Designing a minibinder against a Clostridium acetyltransferase

An arginine stands out on this Clostridium acetyltransferase, a positive charge on a strand amid phenylalanines and leucines. A helical minibinder of 93 residues lays its third and fourth helices across that region, while its first helix reaches a neighboring helix and loops. Every structure and outcome here is a computed prediction, and none comes from an experiment.

Target sequence: MKIIEFNEEENSKNLNRILLGHLAERTHLKTRNESSISLAAFEEDNYIGGITAQKVFETCFVDLLAVEKKYQELGVGRKLILELENEVKRHGCKKIFLTTQDYQARRFYEKMGYSVVFELNDIPFKGTTRIFLIKGV

Starting binder: SSSLRLLQLIIALFKEMTPDNADEVIDIAENLMLNNAKKLYKETGDFIKVMKNPDRYVFIMSDYLIEKGLSKEEIVDIFSKLYEKILEEILKN

A model of the two together, with the target as the first chain:
């Protein structure tokens, strides 16, 4: 065993790695618990909408949801969300989480059974609101 | 894998949170997320992706903060400041 002077930044990096490793062991968080989910809706051979999400542990985070304008108001978005919910429920998800900056999308999600957890005003820019919504599944 | 490691660290950190260490726990988590945002912006140049990336960590942190008794107002303040710091940092370049 040798004890020497060592660069402070590099030493702190090694110490942080060790301490965070000990913390992870105490909390039993050692496994990879992330997967991607990607669903698309087609009308015949035409892509009309889709949803992507990331499952992390027991929580699913919706990343993107969009429907072509021509096919909006036809329940495509609702069907995409419902299929995602069924998919993640089958794989042990207990919660679905998402964000939106569009008040019309907020109402859509609320009708689907999502509840607002909180809102961050002027995020990312002044005059915008980032809305965080959750649903138990 | 590095995204999963950051989430694991934040979860582990918040599970050890007490009233006595809460400010330190939040500060450490915020710094980890700020450094991650800087790295992601350097790698991608994608402003929208960088500003959306913290959403998953914020959600996980909020779940633990609510469980530990923080008010919605306190939680909103913490996270609003985090997003502002991230925006400020990536706009410096």
């Amino acid at each position: 065993m040798k004890i020497i002077e060592f660069n402070e930044e590099e030493n702190s990096k090694n110490l942080n790695r060790i301490l965070l490793g000990h913390l992870a062991e105490r909390t039993h968080l050692k496994t990879r618990n992330e997967s991607s989910i990607s669903l698309a809706a087609f009308e015949e051979d035409n892509y009309i909408g889709g949803i992507t999400a990331q499952k992390v542990f027991e929580t699913c985070f919706v990343d993107l949801l969009a429907v072509e304008k021509k096919y909006q108001e036809l329940g495509v978005g609702r069907k995409l969300i419902l299929e995602l919910e069924n998919e993640v429920k089958r794989h042990g998800c207990k919660k679905i989480f998402l964000t939106t900056q569009d008040y019309q999308a907020r109402r859509f999600y609320e009708k689907m059974g999502y509840s607002v957890v909180f809102e961050l005003n002027d995020i990312p820019f002044k005059g915008t609101t980032r809305i965080f919504l959750i649903k138990g599944v | 894998s590095s995204s999963l490691r950051l989430l694991q660290l934040i979860i582990a950190l918040f599970k050890e949170m007490t009233p006595d260490n809460a400010d330190e726990v939040i500060d450490i988590a915020e710094n980890l997320m700020l450094n991650n945002a800087k790295k992601l912006y350097k790698e991608t140049g994608d402003f929208i992706k960088v500003m959306k990336n913290p959403d998953r960590y914020v959600f996980i942190m909020s779940d633990y903060l609510i469980e530990k008794g923080l008010s919605k107002e306190e939680i909103v303040d913490i996270f609003s400041k985090l997003y502002e710091k991230i925006l400020e940092e990536i706009l410096k370049n």

Binder Phe79, in helix 4, rests against target Phe118 and Leu120, while Glu84 grazes target Ile123. What does Phe79Lys + Glu84Ile do? It ranks far worse than the start, which remains the current lead. No reliable pose emerges, but a charge on this hydrophobic patch is a plausible cause.

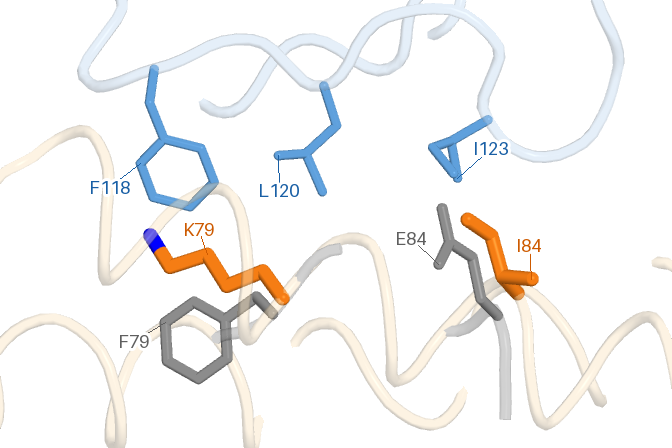
Phe79Lys + Glu84Ile, with old side chains gray, new ones orange, and target Phe118, Leu120 and Ile123 blue. Only one of the repeated predictions is pictured each time, with dashes for its possible hydrogen bonds; the discussion ignores those that don't recur across predictions.

How about Leu7Val + Ser80Arg, where binder Leu7 meets target Val56 and Phe57, and Ser80 skims target Leu120 and Ile123? The ranking is essentially unchanged, so neither mutation is kept. Val7 loses Phe57, while Arg80 leans on Leu120 and hydrogen bonds to the backbone of target Asn121. Loss and gain may cancel.

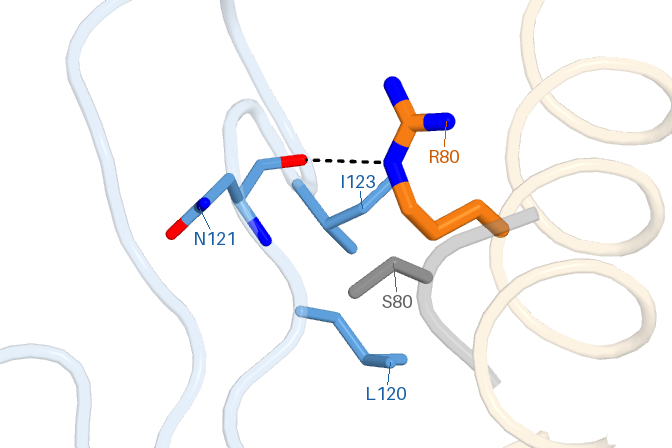
Ser80Arg beside target Leu120, Asn121 and Ile123.

Binder Leu13 touches target Leu23, and Tyr83 lies against target Leu120, Ile123 and Phe132. What follows from Leu13Ile + Tyr83Met? The pair is predicted to weaken binding. Ile13 hardly reaches Leu23 and Met83 gives up Phe132, so thinner packing at either place could be responsible.

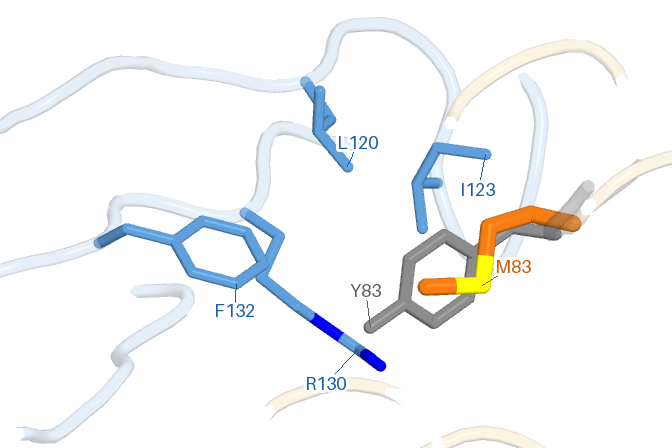
Tyr83Met with target Leu120, Ile123, Arg130 and Phe132.

Suppose that same tyrosine changes along with its neighbor at the edge of target Ile123, as Tyr83Leu + Glu84Val? This variant ranks lower than the start. Val84 stays peripheral, Leu83 holds only Ile123, and binder Asp63 loses its salt bridge to target Lys95. Leucine probably cannot span the surface the ring covered.

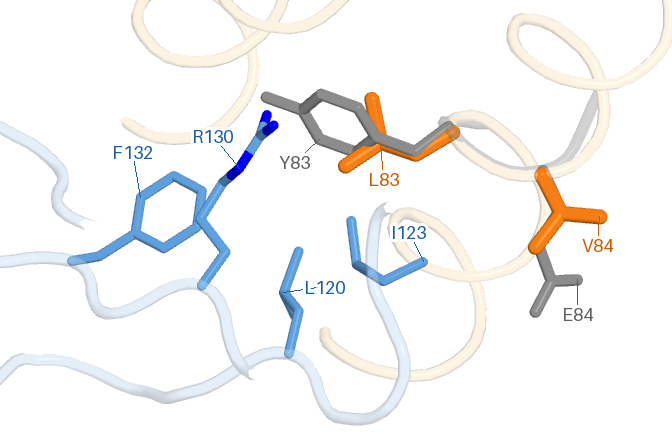
Tyr83Leu + Glu84Val near target Leu120, Ile123 and Phe132.

In helix 1, binder Leu4 brushes target Thr31, Asn33 and Glu34, and Gln8 contacts target Phe57. Where does Leu4Tyr + Gln8Val land? It is predicted to stabilize the complex and becomes the current lead. Tyr4 lies along target Arg32, Asn33, Glu34, Val56 and Phe57, hydrogen bonding to the Asn33 backbone. Val8 meets target Leu29, and binder Ser1 gains a hydrogen bond to Glu34. A ring with a polar tip seems suited to this partly polar surface, as valine does to a leucine neighbor, though their contributions cannot be separated.

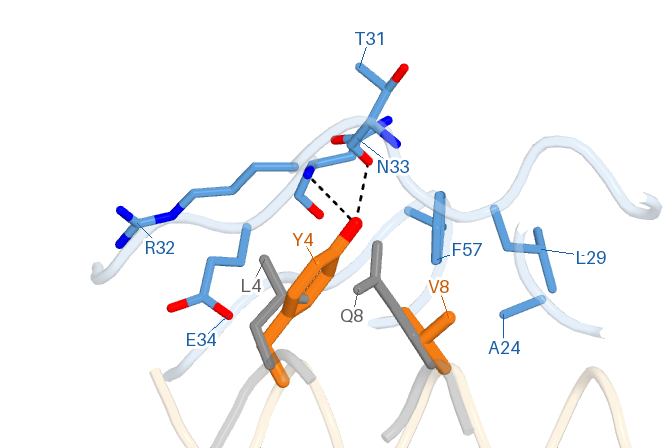
Leu4Tyr + Gln8Val among target Leu29, Arg32, Asn33, Glu34 and Phe57.

Binder Asp55, in helix 3, forms a salt bridge with target Arg130, hydrogen bonds to target Thr99 and touches target Phe132. Leu13 now only grazes target Leu20 and Leu23. What happens with Leu13Val + Asp55Ala? Binding is predicted to weaken greatly. Val13 makes no lasting contact, and Ala55 touches just target Phe61. Leaving the arginine without its countercharge is the likely main cost.

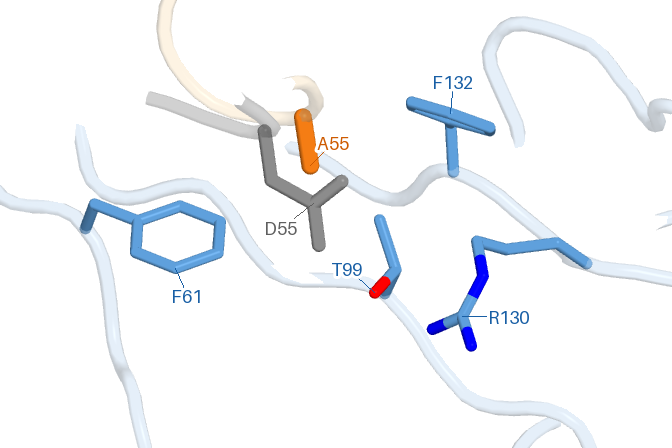
Asp55Ala with target Phe61, Thr99, Arg130 and Phe132.

What of Phe47Trp + Tyr83Trp, enlarging one binder ring on target Phe125 and another on target Leu120, Ile123 and Phe132? The variant ranks far lower. Both tryptophans keep those partners, and although binder Ser1 and Lys72 lose contacts, that hardly explains so large a drop.

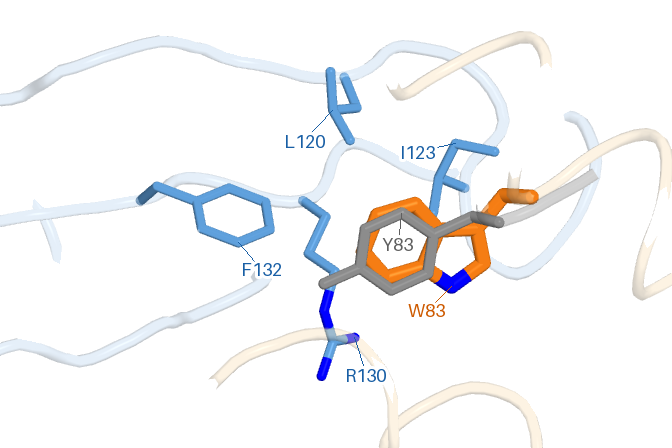
Tyr83Trp beside target Leu120, Ile123 and Phe132.

Binder Val8 sits on target Leu29, and Val58 on target Phe118 and Phe132. How does Val8Glu + Val58Thr fare? It is predicted to destabilize the complex. Glu8 makes only glancing contacts, while Thr58 keeps its aromatic neighbors. Both bring polar groups to greasy surfaces, where shedding water probably goes unrewarded.

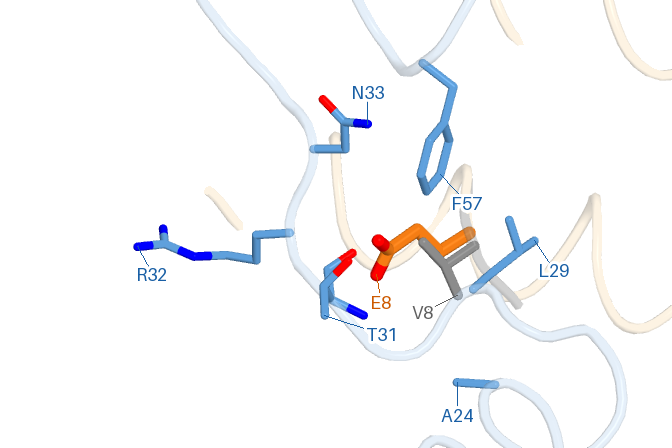
Val8Glu near target Leu29, Thr31, Arg32 and Phe57.

Binder Arg56 hydrogen bonds to target Gln54 and lies on target Phe61, whereas Ile75 has no consistent target partner. What should we expect of Arg56Lys + Ile75Leu? It ranks higher and takes over as the current lead. Lys56 keeps the same partners and Leu75 stays off the target. Elsewhere, binder Asp55 and Leu87 gain packing against target Arg130 and Phe125 respectively, while Tyr4 leaves target Phe57. The helices may settle differently, but the mutated residues' own contacts do not explain the gain.

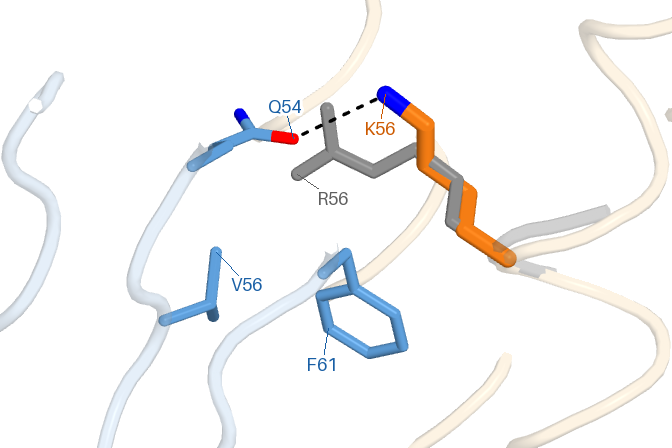
Arg56Lys with target Gln54, Val56 and Phe61.

And Ser1Asn + Lys15Trp, given that binder Ser1 hydrogen bonds to target Glu34 and Lys15 has no regular contact? This pair ranks worse. Asn1 loses the bond, and Trp15 reaches target Leu23, Arg26 and Thr27. Helix 1 gains other contacts too, but binder Val8, Ala12 and Glu16 each lose packing, suggesting that the new ring shifts the helix.

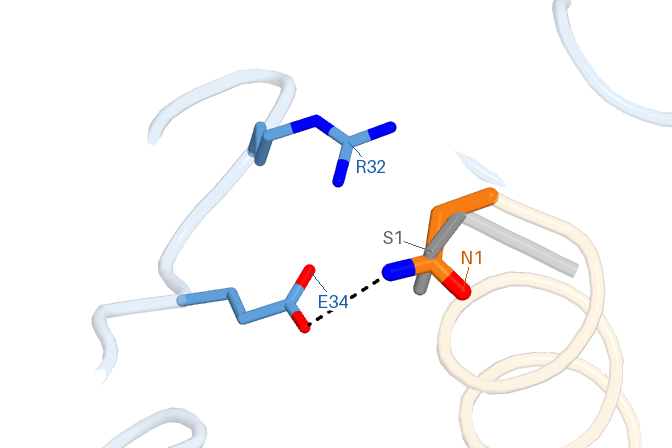
Ser1Asn near target Arg32 and Glu34, with the old binder laid onto the new pose.

Binder Ile11 contacts target Phe57, and Ser62 contacts target Phe118. What comes of Ile11Thr + Ser62Ala? Predicted binding stays about level, and the current lead stands. Thr11 turns to target Leu29 and Ala62 stays on Phe118, so these positions appear to tolerate modest changes.

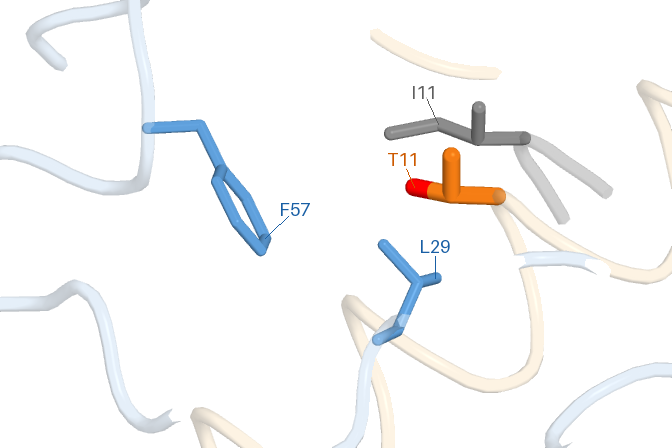
Ile11Thr with target Leu29 and Phe57.

What if Val8His + Asp55Met replaces the binder's valine on target Leu29 and its aspartate at target Thr99, Arg130 and Phe132? The change is predicted to destabilize the complex severely, and no dependable pose is found. Methionine, like alanine earlier, cannot pair with the arginine, which may be the shared problem, although His8 could contribute.

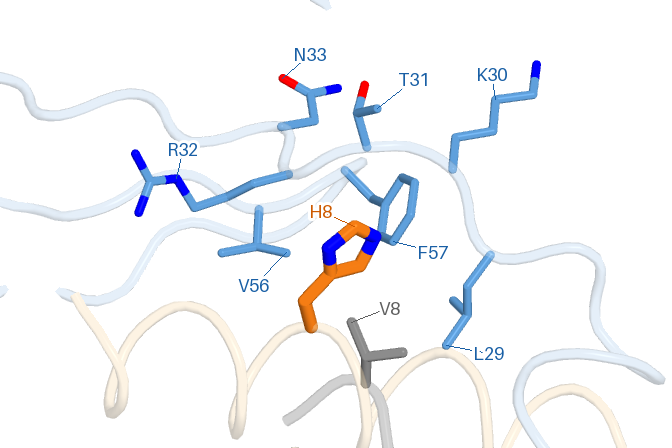
Val8His among target Leu29, Thr31, Val56 and Phe57.

Binder Tyr4 now hydrogen bonds to the backbone of target Thr31 and touches target Asn33, Glu34 and Val56, while binder Lys56 engages target Gln54 and Phe61. How does Tyr4Asn + Lys56Ile compare? It ranks lower. Asn4 retains only Glu34, and Ile56 keeps Phe61 but cannot hydrogen bond to Gln54. Either the lost ring or the lost polar tip could matter.

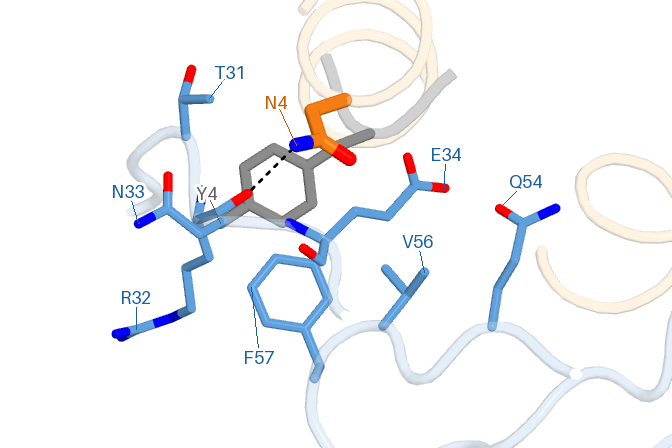
Tyr4Asn beside target Thr31, Asn33, Glu34 and Val56.

With binder Val8 on target Leu29 and Leu13 at the fringe of target Leu23, what does Val8Phe + Leu13Trp bring? It is predicted to weaken binding. Phe8 spreads over target Leu20, Ala24, Leu29 and Thr31, while Trp13 remains marginal. Binder Ser1 loses target Glu34 and Ala12 loses target Thr27, so the added bulk may displace helix 1.

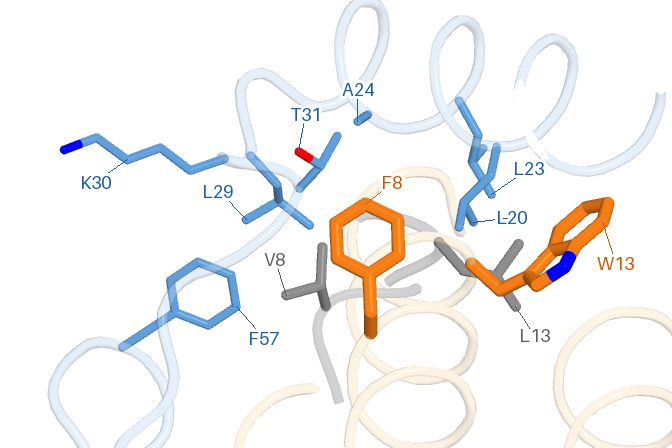
Val8Phe + Leu13Trp with target Leu20, Leu23, Ala24, Leu29 and Thr31.

Binder Phe59 nestles among target Phe97, Leu98, Thr99, Phe132 and Leu133, and Phe79 covers target Phe118 and Leu120. Where does Phe59His + Phe79Tyr rank? Far worse than the current lead. His59 hydrogen bonds to the Leu98 backbone but packs against only Phe97 and Phe132, while Tyr79 keeps the old partners. More polar rings seem a poor match for these hydrophobic strands.

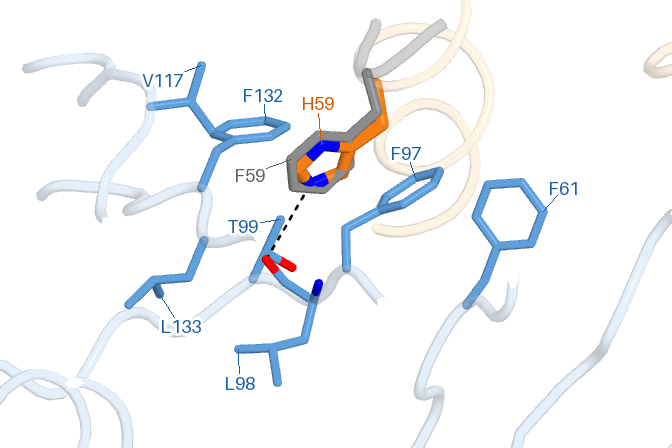
Phe59His among target Phe97, Leu98, Thr99, Phe132 and Leu133.

What about Val8Phe + Asp63Trp, altering the binder's contact with target Leu29 and its salt bridge to target Lys95? The variant is predicted to destabilize the complex. Phe8 touches target Leu20, Leu29 and Phe57, and binder Ser1 and Ala12 again lose contacts. Trp63 rests on Lys95 without pairing its charge. Crowding and the missing salt bridge are both plausible causes.

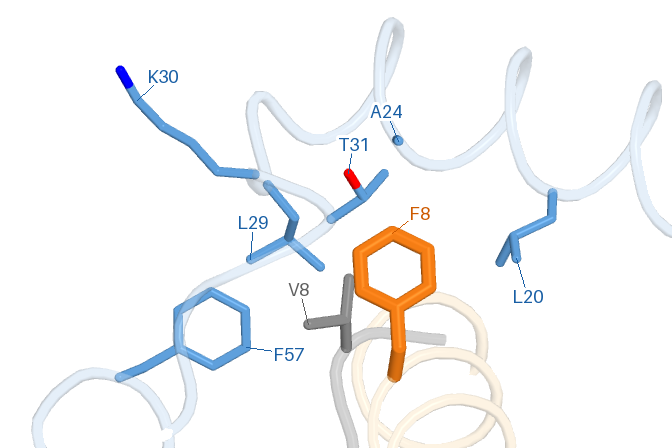
Val8Phe near target Leu20, Ala24, Leu29 and Phe57.

The best design overall carries Leu4Tyr + Gln8Val + Arg56Lys + Ile75Leu. It ranks far better than the start, and its interface is predicted with confidence.

Final binder: SSSYRLLVLIIALFKEMTPDNADEVIDIAENLMLNNAKKLYKETGDFIKVMKNPDKYVFIMSDYLIEKGLSKEELVDIFSKLYEKILEEILKN

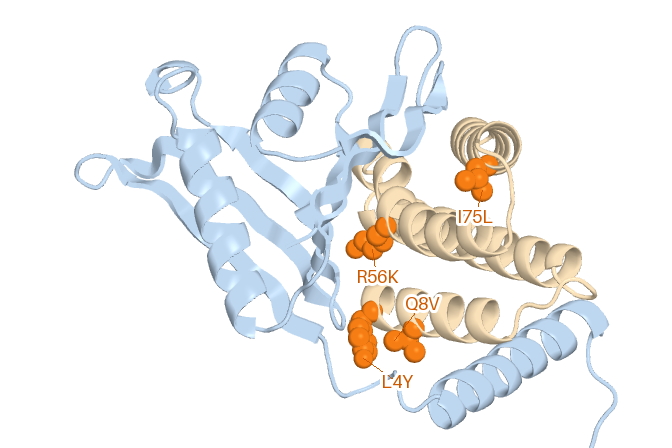
The final complex, with the target pale blue, the binder pale orange and side chains that differ from the start as orange spheres.

So what does this target want? Mutations come in pairs here, so each position's role is an inference. In helix 3, the predictions favor binder Asp55 facing target Arg130 and Thr99, flanked by nonpolar Val58 and Phe59, with binder Lys56 reaching target Gln54 and Asp63 pairing with target Lys95. In helix 4, they favor binder Phe79 and Tyr83 over the patch formed by target Phe118, Leu120, Ile123 and Phe132. In helix 1, they favor binder Tyr4 along the target loop and a compact Val8 against target Leu29.

The predictions disfavor variants that remove the charge at binder position 55, add polarity at 58, 59 or 79, exchange Tyr83 for a smaller or larger side chain, or put bulk or charge at position 8. They also caution against adding a large ring just to gain contacts, since it can cost others along the same helix.